# Reading a nanobody interface on MinC, edit by edit

The target is MinC, the probable septum site-determining protein from Acidihalobacter; the sequence shown may be one domain of it.

Target sequence: MSAPAHDRTGAAPAFELKGSRFTLSVLNLRSTDLNAIGAQLAATVAQAPGFLAQAPVVLEPATGLDTAMLDLTALADLLRTHGLIPVGLRGGDDALRQRAQTSRLALLGEGGMPAQNAPASTTAPAPASTPASAPVAASRAAVRVQDRPVRSGQQVYAAGGDLVVLGAVSAGAEVIADGSIHVYGALRGRALAGARGDESAHIFCQAMEAELLSIAGCYRLFEEADPTLHGHTAHVHLNDDRLLVDAL

Starting nanobody (the binder): QVQLVESGGRLVQTGGSLRLSCAASGDTFSRYDMGWFRQAPGKEREFVAAIYALTSFAYYADSVAGRFTISRDNAKNTVALQMNSLKPEDTAIYYCAARPGGRRAGEFAYWGQGTQVTVSS

Backbone model:
Amino acid sequence: MSAPAHDRTGAAPAFELKGSRFTLSVLNLRSTDLNAIGAQLAATVAQAPGFLAQAPVVLEPATGLDTAMLDLTALADLLRTHGLIPVGLRGGDDALRQRAQTSRLALLGEGGMPAQNAPASTTAPAPASTPASAPVAASRAAVRVQDRPVRSGQQVYAAGGDLVVLGAVSAGAEVIADGSIHVYGALRGRALAGARGDESAHIFCQAMEAELLSIAGCYRLFEEADPTLHGHTAHVHLNDDRLLVDAL
Amino acid sequence: QVQLVESGGRLVQTGGSLRLSCAASGDTFSRYDMGWFRQAPGKEREFVAAIYALTSFAYYADSVAGRFTISRDNAKNTVALQMNSLKPEDTAIYYCAARPGGRRAGEFAYWGQGTQVTVSS
């Protein structure tokens, strides 16, 4: 696409076009059922009257949501009924983005790749601006349950949420999560929590024998056993850029 | 201090492929998490991909997932970004970046000069 045109009127200008940044609420759509959406909007508005009144809202379909039958015009009207002002669409496939233009929604961010996007996208909350995101409709993180031990050479990755391992993680095995990791057994291999940068992630294990622990890229290697930790139930977390391992 | 030099940026057509390379020097490369960022004209620098120093785990921005692949070669002190199915929206200056592994959580501290990628329609 070409750069914005440089043309302007020659007399006193009627307007000036500038770039600026605004903090907008994002409505992450996890369903296309307008009745369910309406009920949840009514409940949300009731819990915080006035907070969402006339609030500009960007629609964002959740990764993998099938939007082929979504009526954006009806959705936009539903939002307006509850006092929200739908101003744009972030994400979505090409078909949805085309319909958004008919519904007078601005197109934000990159779209057109509905199901092929890797799970990498959802774990690094990219705060769109300062201040922090609006507290509307926070989605629940997924929890992956690994119900068998993780053996040497195996890797288990919980994208978008937490990992619970019901068993041991062997030396040479690797468990990774975008959120927290819970090991109900001996952790002898490697554990990487908050793998996409979530510094609030934790690791819990029944017996701490790990080769490597990582939270949000902050690593601690265990070349020799630490007798205050080895074999103990442990809690791993970040404090001021440092990975701490507490025996429980 | 690690020093980073990107190469491989050029003009390509929509749908084409391109491989960027980043050579690292001046410090122990194998201890750094490596990443690629990009900045299109008039936009803020955005994350593209990263790969951990001590594991094979790599992760990507939504806009490039499934199309781009990051890799590292510790023997050659290089990190690469294979870019497939390129779109005009991928036009940007691409920066290689490094973060010391295990020192502290957070931001990439070392940056290359950038290499221009232009995708024509």
């Amino acid at each position: 696409m070409s750069a914005p045109a440089h043309d302007r009127t020659g007399a006193a200008p009627a307007f000036e076009l500038k770039g600026s940044r605004f903090t907008l609420s994002v409505l992450n759509l996890r369903s296309t059922d307008l009745n369910a959406i309406g009920a949840q909007l009514a409940a949300t508005v009731a819990q915080a009257p006035g907070f969402l009144a006339q609030a500009p809202v960007v629609l964002e379909p959740a990764t993998g949501l099938d939007t082929a039958m979504l009526d954006l015009t009806a959705l936009a009207d539903l939002l307006r009924t509850h006092g929200l002002i739908p101003v744009g669409l972030r994400g979505g496939d090409d078909a949805l983005r085309q319909r958004a233009q008919t519904s007078r929604l601005a197109l934000l961010g990159e779209g057109g790749m509905p199901a092929q996007n890797a799970p990498a996208s959802t774990t690094a909350p990219a705060p769109a601006s300062t201040p922090a995101s609006a507290p509307v409709a926070a989605s629940r993180a997924a929890v992956r349950v690994q119900d068998r031990p993780v053996r040497s050479g195996q890797q288990v990755y919980a994208a978008g949420g937490d990992l619970v391992v019901l068993g041991a993680v062997s030396a040479g095995a690797e468990v990774i999560a975008d959120g927290s990791i819970h090991v109900y057994g001996a952790l002898r291999g490697r554990a990487l929590a908050g793998a996409r940068g979530d510094e609030s992630a934790h690791i819990f294990c029944q017996a701490m024998e790990a080769e490597l622990l990582s939270i949000a890229g902050c690593y601690r290697l265990f070349e020799e056993a630490d007798p205050t930790l080895h074999g103990h139930t442990a809690h791993v977390h970040l404090n001021d850029d440092r990975l701490l391992v507490d025996a429980l | 201090q690690v020093q980073l030099v990107e190469s491989g940026g050029r003009l390509v057509q929509t749908g084409g492929s391109l491989r960027l390379s980043c050579a690292a020097s001046g410090d122990t490369f194998s201890r750094y998490d490596m990443g690629w960022f990009r900045q299109a004209p008039g936009k803020e620098r955005e994350f593209v991909a990263a790969i951990y120093a001590l594991t094979s785990f790599a992760y990507y921005a939504d806009s490039v997932a499934g199309r781009f692949t990051i890799s590292r070669d510790n023997a050659k002190n290089t990190v690469a970004l294979q870019m497939n199915s390129l779109k005009p929206e991928d036009t940007a200056i691409y920066y290689c970046a490094a973060r010391p592994g295990g020192r502290r959580a957070g931001e990439f501290a070392y940056w290359g000069q950038g290499t221009q990628v232009t995708v024509s329609s």

Every structure here, and every change in binding, comes from a computer model judging predicted complexes; nothing has been measured. Residues are numbered sequentially along each chain.

## The CDR2 face and its neighbors

The first mutant carries Y52D and G106P. In the starting design, binder Y52 in CDR2 packs against target L192 and G217, and its side chain hydrogen-bonds to the backbone of target A195. Binder G106, in CDR3, has no lasting contact with the target. Is the Y52D, G106P mutant predicted to bind more strongly?

No, it is predicted to bind much more weakly, and the starting design stays the best design so far. The model finds no pose it can trust, so there are no new contacts to read. A likely reason is that D52 puts a small, charged group where an aromatic ring had lain against greasy L192. G106P came along too, so the blame cannot be assigned.

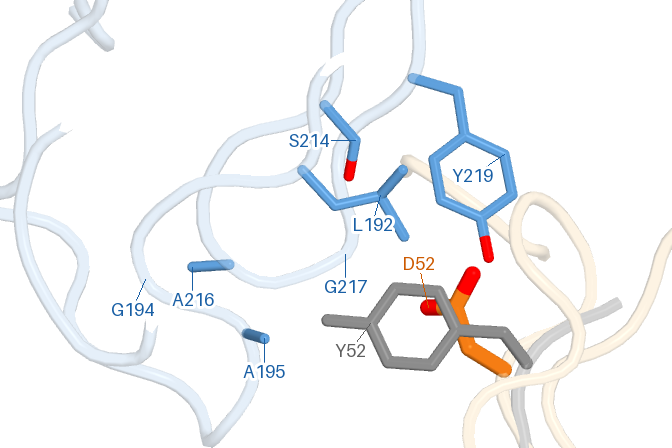
Y52D laid onto the earlier design's pose, with the old side chain gray, the new one orange and target residues including L192, A195 and G217 blue. These views use one predicted model apiece and draw its polar contacts as dashes; the text counts only contacts that most of the models share.

Next come Y59K and G102Y. Binder Y59, in CDR2, packs on target R196, while binder G102, in CDR3, only grazes target G217, C218 and Y219. Would you expect this pair to destabilize the complex?

Yes, the complex is predicted to be strongly destabilized, and the starting design is kept. Again no reliable pose emerges. K59 loses the tyrosine ring and sets a positive charge near the positive R196, which may explain part of the loss. Y102 is a second suspect, since it adds bulk where glycine had none.

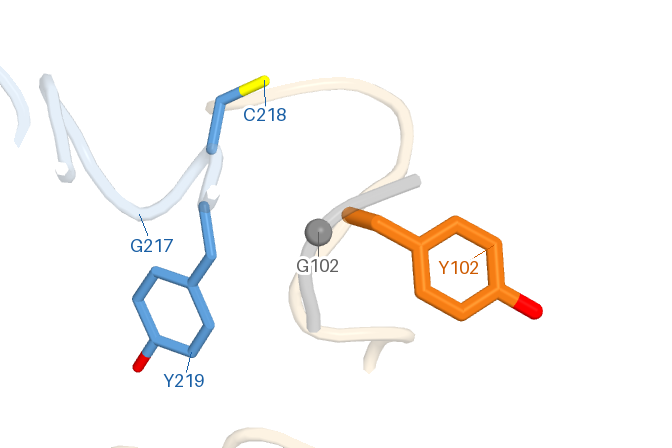
G102Y laid onto the earlier design's pose, with target residues G217, C218 and Y219.

Now take R31L and Y52L. Binder R31, in CDR1, makes no steady contact with the target; Y52 has the contacts described above, with target L192, G217 and A195. Could this pair boost binding?

No, it is predicted to reduce binding greatly, so the starting design remains the reference. The modelled pose is too uncertain to interpret. L52 is hydrophobic, as L192 is, but it has neither an aromatic ring nor a polar group to hydrogen-bond to A195, and that may be what is missed. R31L is not separated from it.

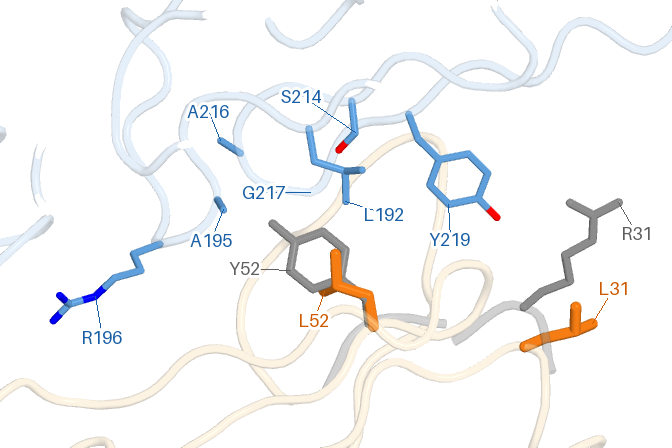
Y52L and R31L, with target residues including L192, A195 and G217.

The next mutant has L54F and T55Y, neighbors in CDR2. Binder L54 packs on target L212, Y219 and L221; binder T55 packs on target E174 and L192. Would this mutant be preferred over the best design so far?

No, the starting design is predicted to bind far better, and it carries forward. The mutant has no dependable pose. Both edits replace a modest side chain with a large aromatic one, so crowding is a reasonable guess, though either edit could be responsible.

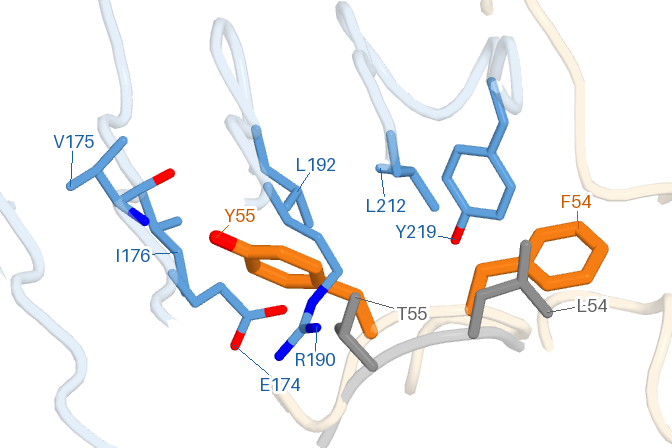
T55Y and L54F laid onto the earlier design's pose, with target residues including E174, L192, L212 and Y219.

Position 54 returns with L54I, joined by G101S. Binder L54 has the contacts just given, and binder G101, in CDR3, lightly touches target Y219. Is this mutant predicted to bind more strongly?

Yes, it is predicted to bind more strongly, and it becomes the best design so far. I54 still packs on L212 and Y219 but no longer on L221, and S101 touches Y219 as lightly as glycine did. The pose shifts, and binder A105 in CDR3 now packs on target A216. That new contact may help, but the contacts do not show which edit brought the gain.

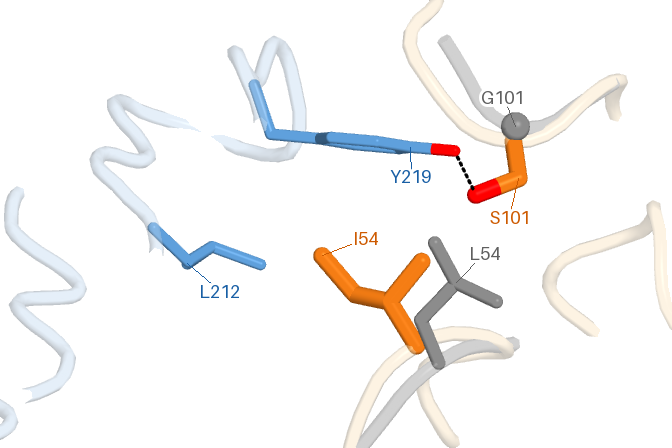
L54I and G101S, with the old binder laid onto the new pose and target residues L212 and Y219.

## The CDR3 loop

Y59L and R104I are next. Binder Y59 packs on target R196. Binder R104, in CDR3, packs on target E199 and D241 and forms salt bridges with both. Would you expect these edits to destabilize the complex?

Yes, the model expects a large loss of stability, and the best design so far is unchanged. No trustworthy pose is available. L59 lacks the broad aromatic side chain that had rested on R196, a plausible cause. Whether the lost charge at 104 matters cannot be judged from this pair.

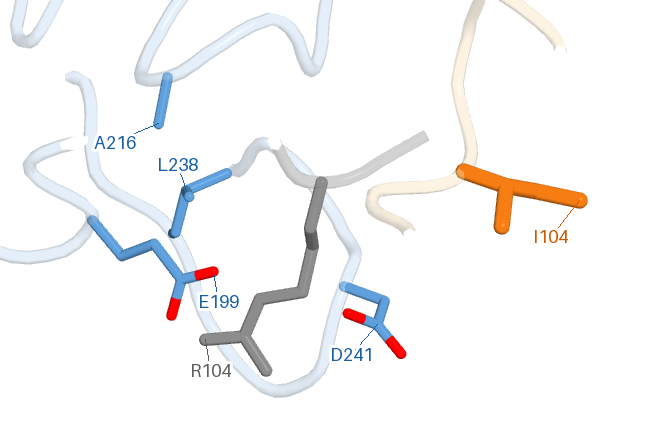
R104I laid onto the earlier design's pose, with target residues E199, A216, L238 and D241.

Consider four edits in and beside CDR3: A105L, G106S, F108Y and A109D. Binder A105 packs on target A216 and shares a backbone-to-backbone hydrogen bond with it. Binder G106, F108 and A109 have no steady target contact. Could the set boost binding?

Yes, it is predicted to boost binding, and this mutant is the new best design so far. L105 keeps the backbone bond to A216 and now packs on R196, G197, A216 and G217, while Y52 loses its packing on G217 as the pose shifts. The larger hydrophobic side chain probably covers more of the target. The other three new residues still make no steady contact, which points to A105L without proving it.

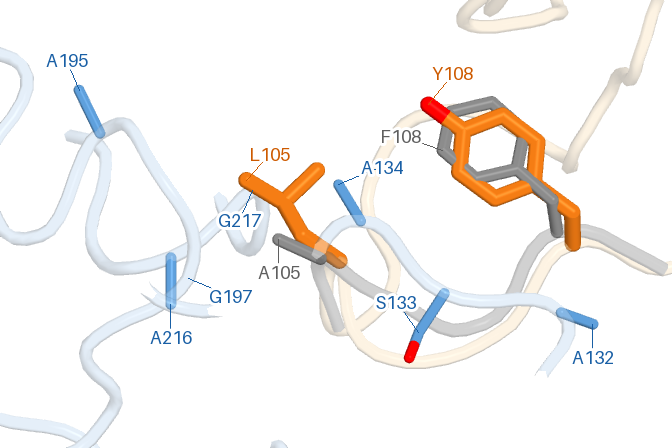
A105L and F108Y, with the old binder laid onto the new pose and target residues including G197, A216 and G217.

What if the new side chain is removed? The edits are L105G and E107N. Binder L105 has the contacts just listed; binder E107, also in CDR3, has no steady contact. Would this mutant be preferred over the best design so far?

Neither is predicted to bind better; the two come out about level, and the best design so far is kept. G105 loses the leucine's packing, but its backbone hydrogen-bonds to target E199 in a different pose. N107 stays out of steady contact. The new bond may offset the lost packing, though the contacts cannot settle that.

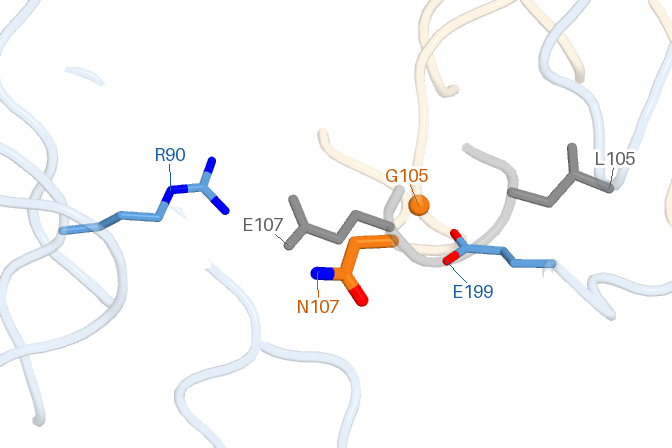
L105G and E107N, with the old binder laid onto the new pose and target residues R90 and E199.

The following mutant spans two loops: I54L and T55V in CDR2, L105P and S106G in CDR3. Binder I54 packs on target L212 and Y219, T55 on target L192, and L105 on target R196, G197, A216 and G217, with its backbone bond to A216. Binder S106 has no steady contact. Is this mutant predicted to bind more strongly?

No, it is predicted to bind far more weakly, and the best design so far stands. CDR2 looks well occupied: L54 still packs on L212 and Y219 and adds a backbone hydrogen bond to R190, V55 packs on E174 and L192, and the backbone of S56 bonds to Q155. In CDR3, P105 packs only on A216 without the backbone bond, G106 makes no steady contact, and R104 no longer packs on E199. Proline's stiffness may suit this loop poorly, but four edits arrived together.

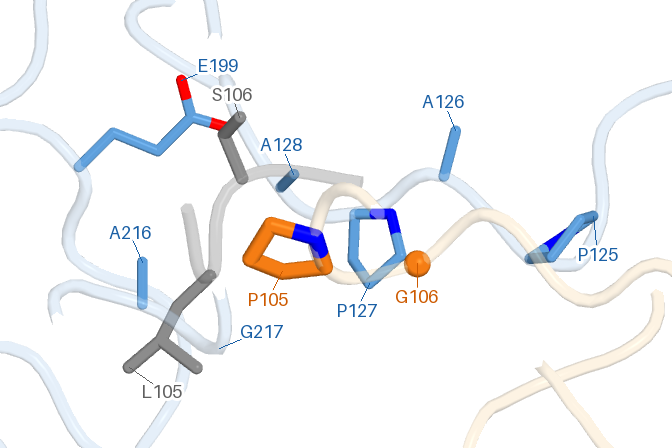
L105P and S106G, with target residues including E199, A216 and G217.

## CDR2 and CDR3 side by side

Take Y59H with Y108L. Binder Y59 packs on target R196, and binder Y108, in CDR3, has no steady target contact. Would you expect the complex to be destabilized?

Yes, a large destabilization is predicted, and the best design so far does not change. H59 still packs on R196, and L108 still makes no steady contact, yet the whole pose is different. Histidine's smaller, more polar ring may be a poorer anchor than tyrosine's, but the listed contacts do not explain so large a drop.

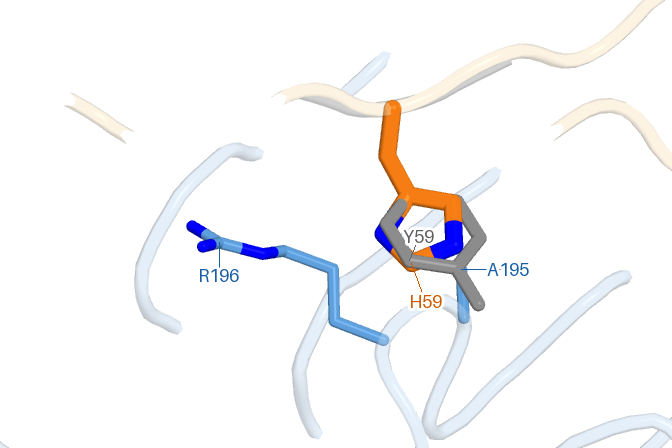
Y59H, with the old binder laid onto the new pose and target residues A195 and R196.

Position 52 comes up again, with Y52K and S106Y. Binder Y52 now packs on target L192 and keeps its side-chain hydrogen bond to the backbone of A195; binder S106 has no steady contact. Could this pair boost binding?

No, binding is predicted to fall sharply, and the best design so far is retained. The model commits to no pose. A charged, flexible lysine is probably a poor replacement for an aromatic ring beside L192, although S106Y adds bulk of its own and may share the blame.

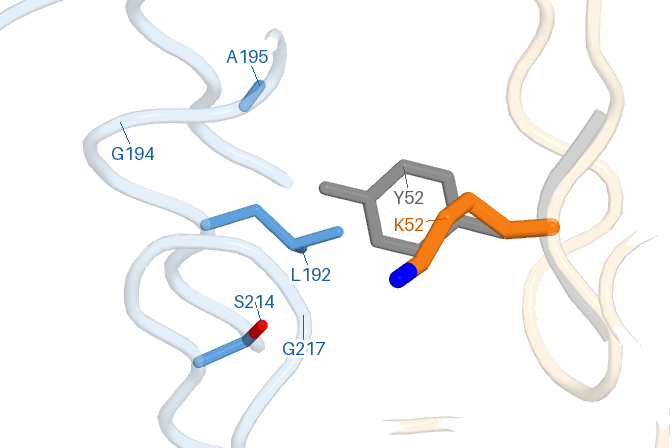
Y52K laid onto the earlier design's pose, with target residues including L192, A195 and G217.

R104I now reappears with a different partner, L105I. Binder R104 packs on target E199 and D241 with salt bridges to both, and binder L105 packs on target R196, G197, A216 and G217 with its backbone bond to A216. Would this mutant be preferred over the best design so far?

Yes, it is predicted to bind better, and it takes over as the best design so far. I104 gives up the salt bridges but packs on E199, L238 and D241, while I105 keeps all of the leucine's contacts. Hydrophobic contact with L238 may repay the lost charge pairing. R104I was also in the failed mutant with Y59L, so it is evidently not harmful in every setting.

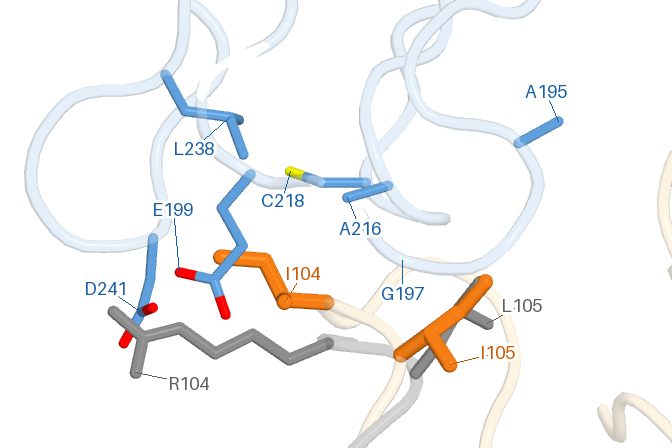
L105I and R104I, with the old binder laid onto the new pose and target residues including E199, A216, L238 and D241.

The same loop is edited again with R103Y and I105V. Binder R103, in CDR3, brushes target A216, G217 and C218; binder I105 has the contacts it inherited from leucine. Is this mutant predicted to bind more strongly?

No, it is predicted to bind much more weakly, and the best design so far holds. Y103 packs on Y219 and R220. V105 packs on C218, L238 and D241, and its backbone bond is now with D241 instead of A216. The loop has settled elsewhere, perhaps because bulky Y103 displaces it, but I105V could contribute.

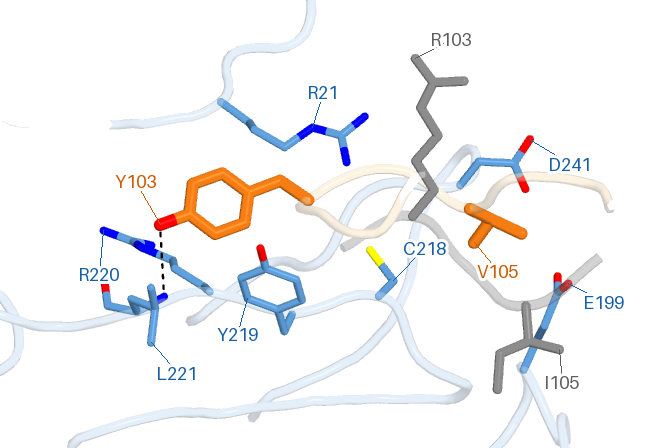
I105V and R103Y, with the old binder laid onto the new pose and target residues including C218, Y219, R220 and D241.

Finally, Y52K is paired with F57L. Binder Y52 packs on target L192 and G217 and hydrogen-bonds to the backbone of A195. Binder F57, in CDR2, packs on target Y157, I176 and A195. Would you expect these edits to destabilize the complex?

Yes, the complex is predicted to be strongly destabilized, and the best design so far is not replaced. No pose is firm enough to read. Two aromatic side chains are lost at once, which may leave the hydrophobic surface around L192 and I176 poorly covered. The share due to each edit is unknown.

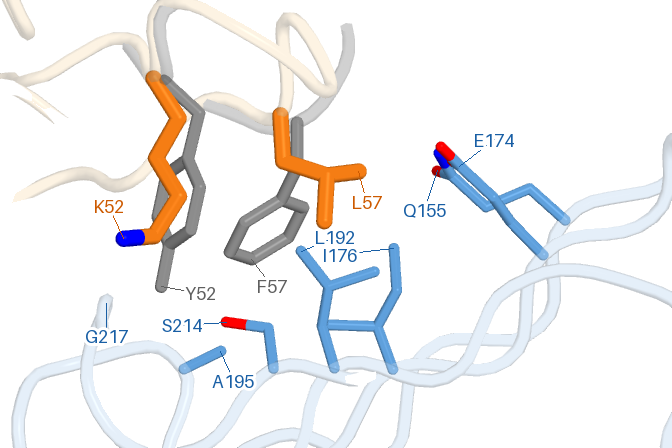
Y52K and F57L laid onto the earlier design's pose, with target residues including I176, L192, A195 and G217.

The overall best is therefore the mutant that introduced R104I and L105I, on top of the edits already carried forward. It is predicted to bind far better than the starting nanobody, with a confidently modelled interface.

Final design: QVQLVESGGRLVQTGGSLRLSCAASGDTFSRYDMGWFRQAPGKEREFVAAIYAITSFAYYADSVAGRFTISRDNAKNTVALQMNSLKPEDTAIYYCAARPSGRIISEYDYWGQGTQVTVSS

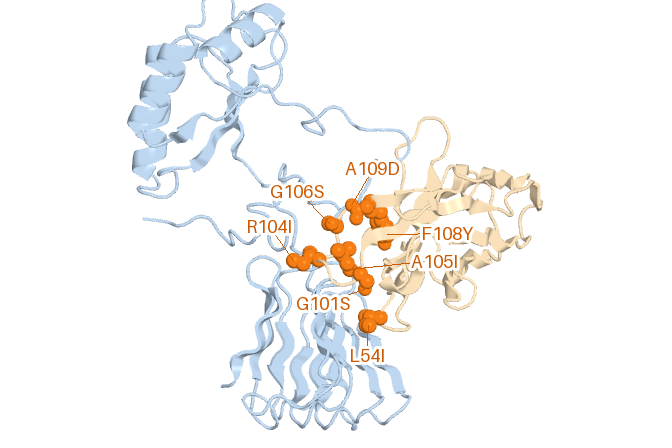
The whole final complex, with the target pale blue, the binder pale orange and the side chains that differ from the start shown as orange spheres.

## What this target wants from a binder

The predictions favor a CDR2 that presents aromatic and aliphatic side chains. Position 52 favors tyrosine, which packs on target L192 and G217 and hydrogen-bonds to the backbone of A195; aspartate, leucine and lysine all appear only in much weaker mutants. Position 59 also favors tyrosine, against target R196, since lysine, leucine and histidine fare no better there. Each of these replacements came with another edit, so the pattern is suggestive, not proven.

Between them, position 54 favors a compact aliphatic residue against target L212 and Y219. Isoleucine arrived with a gain, though G101S came with it. Threonine at 55 and phenylalanine at 57 are best left alone on this evidence, which is thin: every change tried there sat in a losing mutant with other edits.

In CDR3, position 105 favors a mid-sized aliphatic side chain, leucine or isoleucine, resting on target R196, G197, A216 and G217. Glycine came out level in a different pose, so that packing is not the only workable arrangement. At 104, arginine can pair with target E199 and D241, but isoleucine, which also reaches L238, is in the better design.

As for what to avoid, the predictions disfavor charge at position 52, proline at 105 or 106, and added tyrosine bulk at 55, 102, 103 or 106. All of these were tested only in combination, so they are cautions to test one edit at a time.